The target is a CdiI immunity protein domain-containing protein from Pseudomonadota, or possibly one domain of it. The site is a helical surface where many aspartates and glutamates lie alongside a few basic residues and some exposed aromatic side chains.

Target sequence: MVNKILTDIDSEISKPGFFDFFTGLDSDDVLDKRDAASFDDLWMQSFNDVDGLALSADDKNFLDSIREKVFKLSFRASGNSDIAGRVSDDIELISKSMLAGKSDSWPIKVLWDIYKKGGFPC

The binder is a nanobody (VHH), starting from: QVQLVESGGGLVQAGGSLRLSCAASGFTVSNYLSNWFRRAPGKEREFVAAISRIGGVPFYTDSVQGRFTISRDHAKNTVSLQMNSLRPEDTAVYYCAAFDDRRYPRRWYWGQGTRVTVSA

Modelled complex:
């Protein structure tokens, strides 16, 4: 049985137009902002905080499927595999943060909430 | 200096297999998203496969899904592409590419390419 947190995330990213904000987005500009130490250090710290989280086999497989889906959707929208890879990595961090009970943490406020508003976190 | 060197290309019959390898120096392959791209004669370069920085999750273009496998070997600092059930349409020069997001200016690193020819 797959955790409802994961199926809810899948439902959100599957909504038509979820990644439409990539239209007109300057990929190099936003990647530069993502690479700044002030952002990347917090991203890596947040990931390390949840890296030890144990996932059931069903949850692991479902999360992998969401990561593949968002890679394809964001690659289609952005034309950029580096962007798509970061979206896919963000979804794993967001998912693990919610599963770990950290729904008020940096990954939710700075990543997930921005995606839901129709923007690329940077 | 960052270098990417591809190997493993060659001539193979349709239905056959090849394993491409990309040796990296000057960076650690598991710290970056690593890619394979290909360019067929008279066509634009197209995405083939990637393996993510986080979790080592593989991604594939639809035409190779289920036939190609991307992997990393941390000990050898290499990225590999196992290509099975090859078709004449897979004929192309294959390029390993990585993006080093911790350096200025931002820089894609490309190998010189390895040629794959799949005969009917």
């Amino acid at each position: 049985m797959v955790n409802k947190i994961l199926t809810d995330i899948d439902s959100e990213i599957s909504k038509p137009g979820f990644f439409d904000f990539f239209t007109g987005l300057d990929s190099d500009d936003v990647l530069d902002k993502r690479d700044a130490a002030s952002f990347d250090d917090l991203w890596m710290q947040s990931f390390n905080d949840v890296d030890g989280l144990a996932l059931s086999a069903d949850d692991k497989n479902f999360l992998d499927s969401i990561r593949e889906k968002v890679f394809k959707l964001s690659f289609r929208a952005s034309g950029n595999s580096d962007i798509a890879g970061r979206v896919s990595d963000d979804i794993e961090l967001i998912s693990k943060s919610m599963l770990a009970g950290k729904s008020d943490s940096w990954p939710i406020k700075v990543l997930w909430d921005i995606y839901k508003k129709g923007g690329f976190p940077c | 200096q960052v270098q990417l060197v591809e190997s493993g290309g060659g001539l193979v019959q349709a239905g056959g297999s090849l394993r491409l390898s990309c040796a990296a120096s000057g960076f650690t392959v598991s710290n970056y998203l690593s890619n394979w791209f290909r360019r067929a004669p008279g066509k634009e370069r197209e995405f083939v496969a990637a393996i993510s920085r986080i979790g080592g999750v593989p991604f594939y273009t639809d035409s190779v899904q289920g036939r190609f496998t991307i992997s990393r070997d941390h000990a050898k600092n290499t990225v590999s592409l196992q290509m099975n059930s090859l078709r004449p349409e897979d004929t192309a020069v294959y390029y390993c590419a990585a993006f080093d997001d911790r350096r200025y200016p931002r820089r894609w690193y490309w190998g010189q390419g390895t040629r794959v020819t799949v005969s009917a």

All structures and outcomes here are computed, and none rests on a binding measurement. Numbering runs sequentially along each chain rather than following an antibody scheme. Each step is compared with the working design, meaning the best one so far.

Step 1 changes Asp101 to Ser in CDR3, and this binder should bind less avidly than the starting design. Asp101 forms a salt bridge with target Arg86 while pressing against the like-charged target Asp35. The serine variant has no reliable pose, so its contacts cannot explain the drop. Asp101 stays.

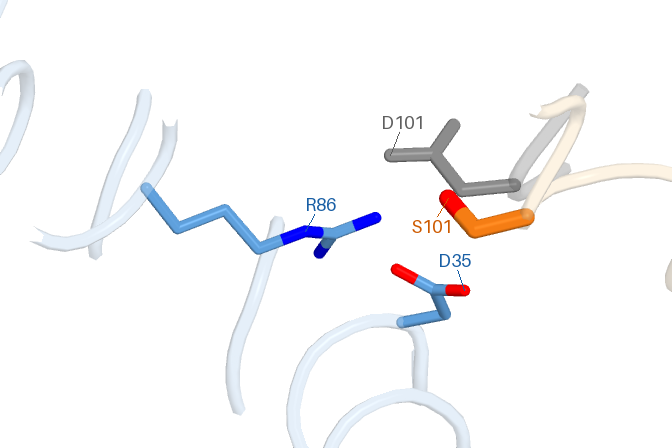
Asp101 to Ser, overlaid on the earlier pose, with the old side chain gray, the new one orange, and target Asp35 and Arg86 blue. Throughout, dashed lines are the polar contacts of just the one model drawn; only those that persist from model to model count as bonds in the text.

Step 2 is Ile54 to His in CDR2. According to the prediction, this variant binds far worse than the working design. Ile54 rests against target Trp43, Phe47 and Asp89, and its backbone hydrogen-bonds to target Arg67. The variant cannot be placed with confidence, but a polar imidazole is plausibly a poor substitute for a hydrocarbon beside those aromatic rings.

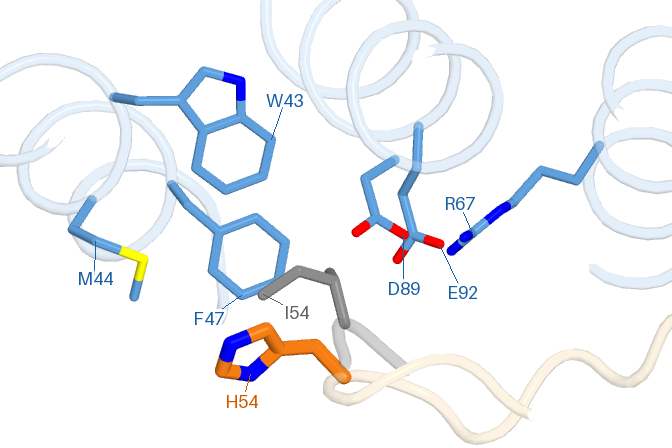
Ile54 to His, overlaid on the earlier pose, near target Trp43, Phe47, Arg67 and Asp89.

In step 3, Asp101 to Gly, predicted affinity stays about the same. Glycine only grazes target Asp35, giving up both the repulsion there and the bridge to target Arg86. Binder Phe99 gains contact with target Leu31, while binder Arg106 loses its bridge to target Asp82. These changes may cancel, suggesting that the charge at 101 is dispensable. The mutation is not kept.

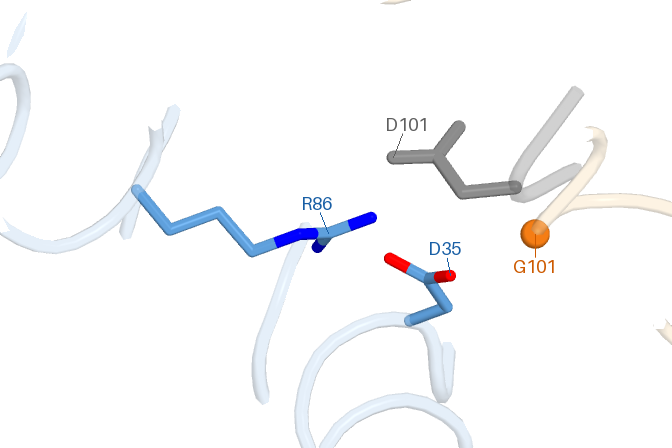
Asp101 to Gly, with target Asp35 and Arg86.

Step 4 takes Asn35 to Gly in CDR1, which on this prediction would make binding much weaker. Binder Asn35 hydrogen-bonds to target Ser81, and glycine has no side chain to do that with. It might also loosen the nanobody's own fold, though without a trustworthy pose both explanations are guesses.

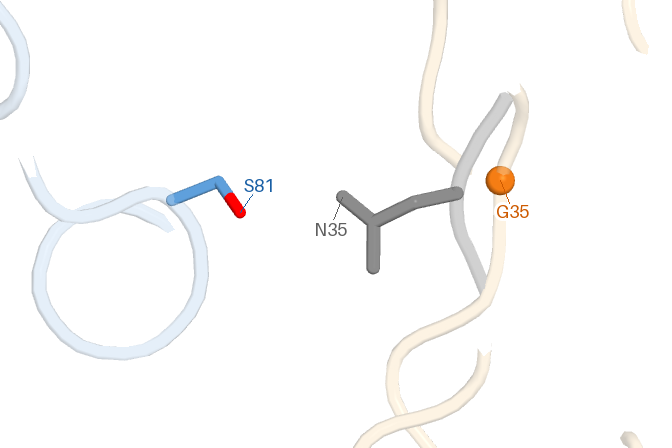
Asn35 to Gly, overlaid on the earlier pose, beside target Ser81.

Step 5, Arg106 to Gln in CDR3, appears in this model to leave the nanobody worse at binding. Arg106 forms salt bridges with target Asp35 and Asp82, lies against target Leu31 and hydrogen-bonds to its backbone. The variant's placement is uncertain, but losing those bridges probably costs more than is saved by ending the repulsion from nearby target Arg86.

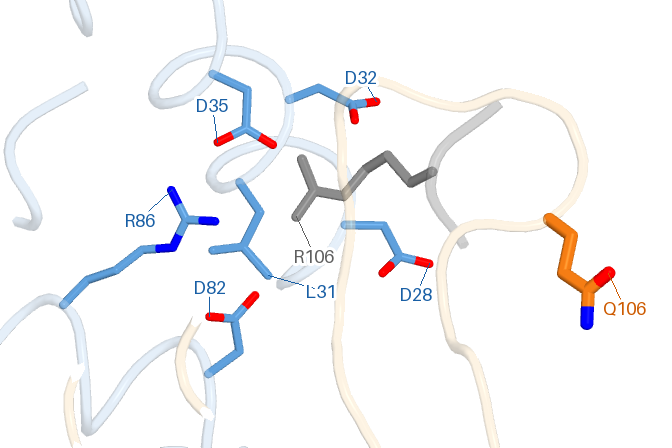
Arg106 to Gln, overlaid on the earlier pose, among target Leu31, Asp35, Asp82 and Arg86.

When step 6 introduces Asp100 to Gly and Asp101 to Ser together, predicted binding improves greatly. Position 100 has no consistent target contact before or after. Ser101 just brushes target Asp35 and Arg86, with neither the old repulsion nor the old bridge. Binder Phe59 picks up target Arg67 and binder Phe99 picks up target Leu31, although binder Arg106 loses its bridge to target Asp82 and binder Arg53 comes near the like-charged target Arg86.

Ser101 alone is unfavorable, so Gly100 matters, either by itself or in combination with it. Glycine may free the loop to bend differently, and shedding negative charge should suit an acidic surface. The double mutant becomes the working design.

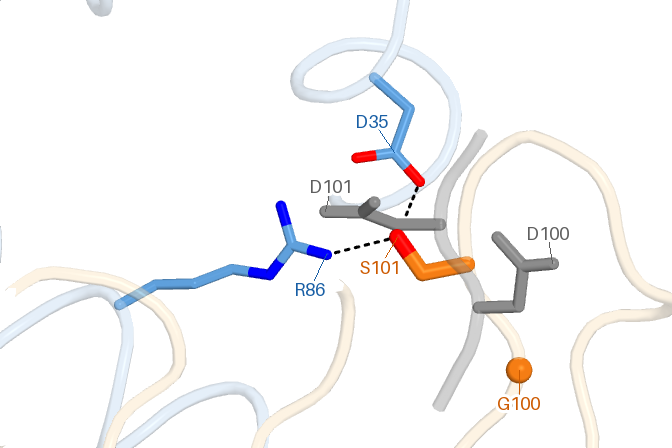
Asp100 to Gly and Asp101 to Ser, with target Asp35 and Arg86.

Step 7 is Phe99 to Asp in CDR3, and the result should bind about as avidly as the working design. The ring touches target Leu31 and Asp82, whereas the aspartate keeps only Asp82 and puts a like charge beside it. Binder Phe59 also loses target Arg67. In possible compensation, binder Trp108 settles against target Asp82, and binder Arg53 no longer crowds target Arg86. Phe99 is retained.

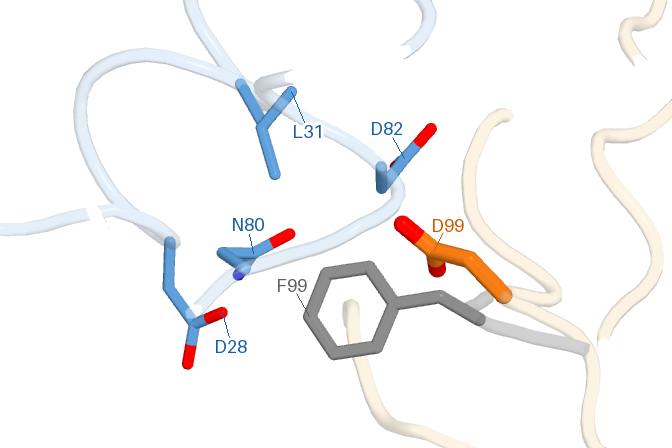
Phe99 to Asp, near target Leu31 and Asp82.

The step 8 variant, Arg102 to Leu in CDR3, is predicted to bind worse. Arg102 lies against target Asp35 and Asp40, with a backbone hydrogen bond to the former and a salt bridge to the latter. Leucine keeps only the packing against Asp35. A greasy side chain presumably has little to offer these carboxylates.

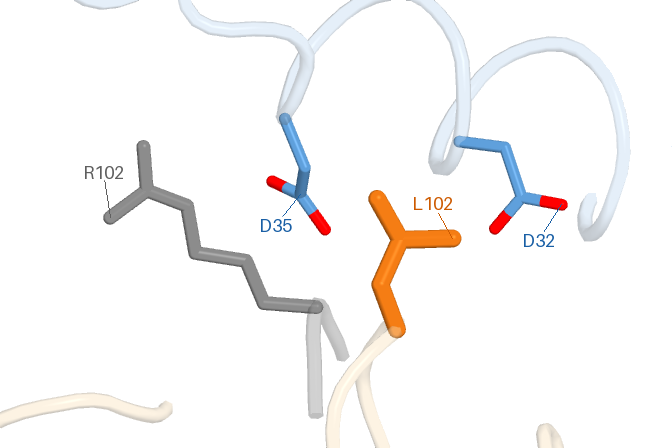
Arg102 to Leu, with the old binder overlaid on the new pose, near target Asp32 and Asp35.

In step 9, Phe59 to Leu in CDR2, predicted affinity goes down. Phe59 spans target Arg67, Phe71 and Ser88, but leucine reaches only Phe71. Its neighbors adjust: binder Val57 trades target Arg67 for Asp64, binder Ile54 loses target Met44, and binder Ser52 gains a hydrogen bond to target Asp89. Hydrophobicity alone seems insufficient where a broad, flat ring fits.

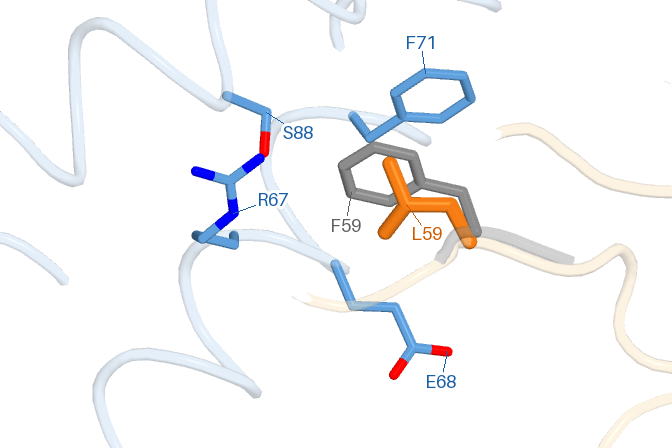
Phe59 to Leu, with target Arg67, Glu68, Phe71 and Ser88.

Step 10 changes Leu33 to Val in CDR1, which on this prediction would weaken binding. The side chain's contact moves from target Ser81 to Asp82. Binder Ala50 gains target Phe71, but binder Phe59 loses target Arg67 and binder Arg102 loses its backbone hydrogen bond to target Asp35. The shorter, beta-branched valine may seat the surrounding loops less well.

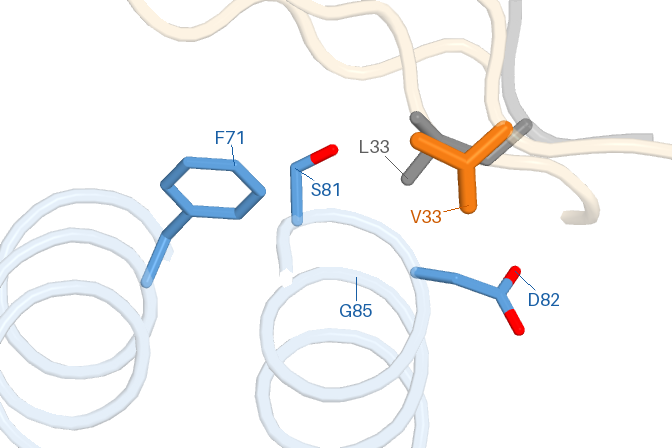
Leu33 to Val, with target Phe71, Ser81, Asp82 and Gly85.

Step 11, Phe59 to Tyr, appears in this model to leave binding no better or worse. Tyrosine still covers target Phe71 and Ser88, and it hydrogen-bonds to target Arg67 where phenylalanine simply packs. Together with the leucine result, this suggests that the ring is what counts. The working design keeps Phe59.

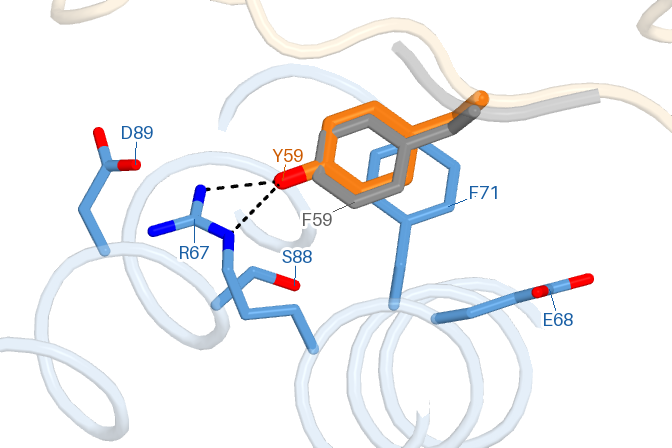
Phe59 to Tyr, near target Arg67, Phe71 and Ser88.

When step 12 introduces Val57 to Ile in CDR2, computed binding declines. Both side chains lean on target Arg67 and no other contact changes, so the contacts do not explain the cost of the extra carbon.

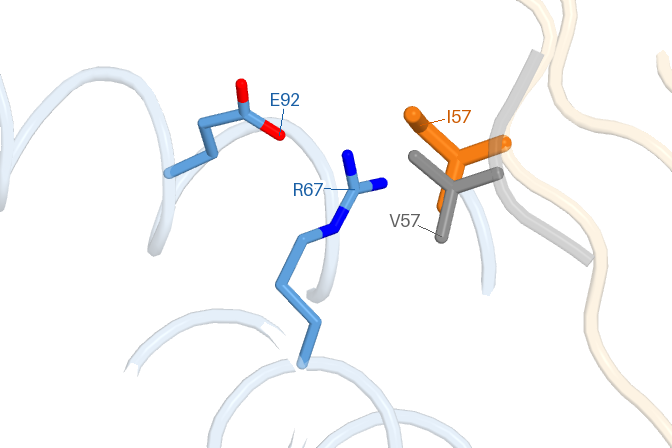
Val57 to Ile, with target Arg67 and Glu92.

Step 13 combines Leu33 to Phe with Ile54 to Leu, and this binder should bind far less avidly. Phe33 sits on target Asp82 and Gly85 instead of Ser81. Leu54 keeps target Trp43 and Met44 but misses target Phe47. Extra bulk at 33 or altered branching at 54 could spoil the fit, but neither mutation is tested alone, so the loss cannot be assigned.

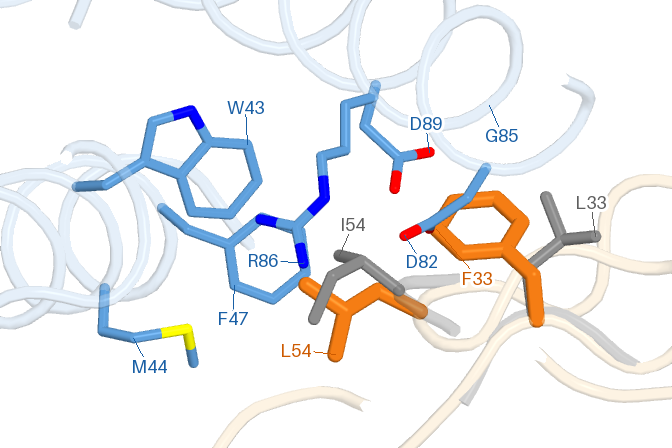
Leu33 to Phe and Ile54 to Leu, near target Trp43, Met44, Phe47, Asp82 and Gly85.

Step 14 is Phe99 to Glu, which according to the prediction binds worse. Like aspartate, glutamate gives up target Leu31 and places a negative charge by target Asp82, which binder Trp108 now touches. Since aspartate is tolerated, charge alone is an unlikely cause. The longer side chain may disturb the loop, as here binder Arg102 also loses its backbone hydrogen bond to target Asp35.

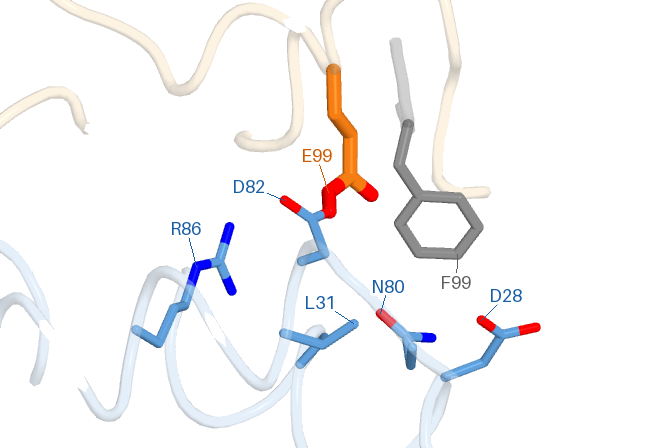
Phe99 to Glu, near target Leu31, Asp82 and Arg86.

In step 15, Trp108 to Glu in CDR3, predicted affinity goes up sharply. Trp108 only skims target Asn80 and Ser81, and Glu108 has no lasting target contact, but the pose shifts. Binder Arg53 leaves the like-charged target Arg86 and bridges to target Asp89, binder Ser52 hydrogen-bonds to target Arg67, and binder Leu33 reaches target Gly85. Binder Ile54 and Phe59 give up target Met44 and Arg67, respectively. The benefit looks indirect, perhaps because replacing the bulky indole lets the nanobody settle with better charge pairing. Glu108 is carried forward.

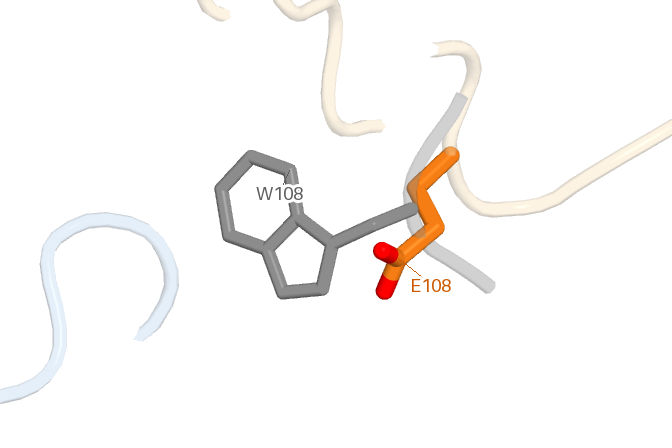
Trp108 to Glu, with the old binder overlaid on the new pose and no target residue near enough to draw.

Step 16 takes Pro105 to Gly in CDR3, which on this prediction would make binding stronger. Neither residue consistently touches the target, but binder Ser101 gains a hydrogen bond to target Asp40 and binder Leu33 now meets target Phe71. Lifting proline's backbone restriction may let the loop follow the surface more closely. Gly105 joins the working design.

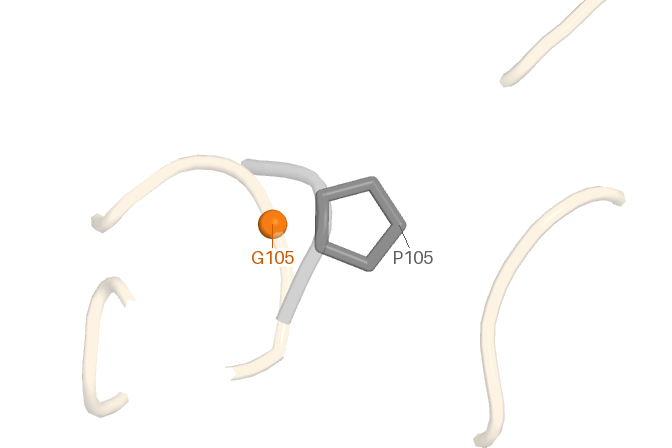
Pro105 to Gly, with no target residue near enough to draw.

Step 17, Arg103 to Phe in CDR3, appears in this model to leave the nanobody worse at binding. Arg103 forms salt bridges with target Asp40 and Asp41, whereas phenylalanine finds no stable partner. The contacts gained in step 16 disappear too, as does the backbone hydrogen bond from binder Arg102 to target Asp35. The arginine probably anchors the loop to this acidic patch, and it stays.

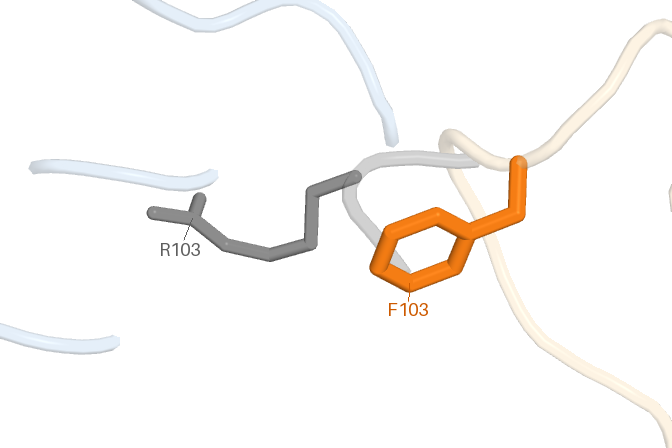
Arg103 to Phe, with the old binder overlaid on the new pose and no target residue near enough to draw.

The best design overall is the one from step 16, carrying Asp100 to Gly, Asp101 to Ser, Pro105 to Gly and Trp108 to Glu. It is predicted to bind far better than the start, with a confidently modelled interface.

Final sequence: QVQLVESGGGLVQAGGSLRLSCAASGFTVSNYLSNWFRRAPGKEREFVAAISRIGGVPFYTDSVQGRFTISRDHAKNTVSLQMNSLRPEDTAVYYCAAFGSRRYGRREYWGQGTRVTVSA

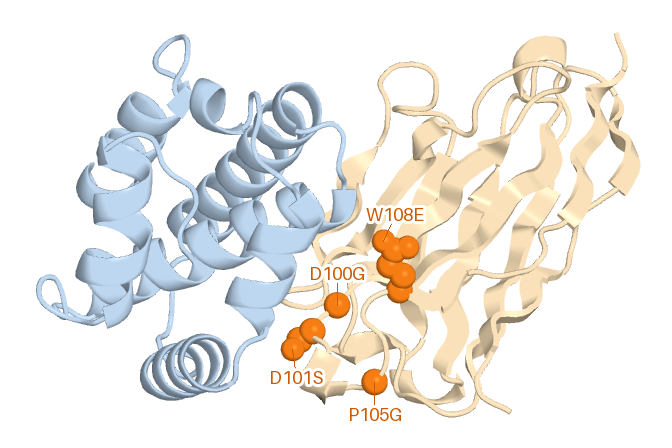
The whole final complex, with the target pale blue, the binder pale orange and the side chains that differ from the start as orange spheres.

Against the target's aromatic surface, the predictions favor closely fitted hydrophobic side chains. That means isoleucine at binder position 54 against target Trp43 and Phe47, phenylalanine or tyrosine at 59 over target Phe71, and leucine at 33 by target Phe71, Ser81 and Gly85. Valine is preferred at 57 beside target Arg67, and asparagine at 35 for its hydrogen bond to target Ser81. The binder's framework Phe47 and Asp62 also make contact, as do its Ser52 and Arg53, but none of these is varied.

Against the acidic surface, they favor arginines in CDR3. In the final model, Arg102 pairs with target Asp32, Arg103 with target Asp40 and Asp41, and the untested Arg107 with target Asp28 and Asp32. Arg106 is preferred over glutamine in the starting design, though it is not among the final contacts. Around these, the predictions favor Gly100 together with Ser101, plus Gly105 and Glu108, which seem to help mainly through how the loop and the whole nanobody sit. They disfavor replacing the arginines at 102 or 103 with hydrophobic residues, putting histidine at 54, glycine at 35 or glutamate at 99, removing the ring at 59, and even the mild-looking swaps to valine at 33 or isoleucine at 57.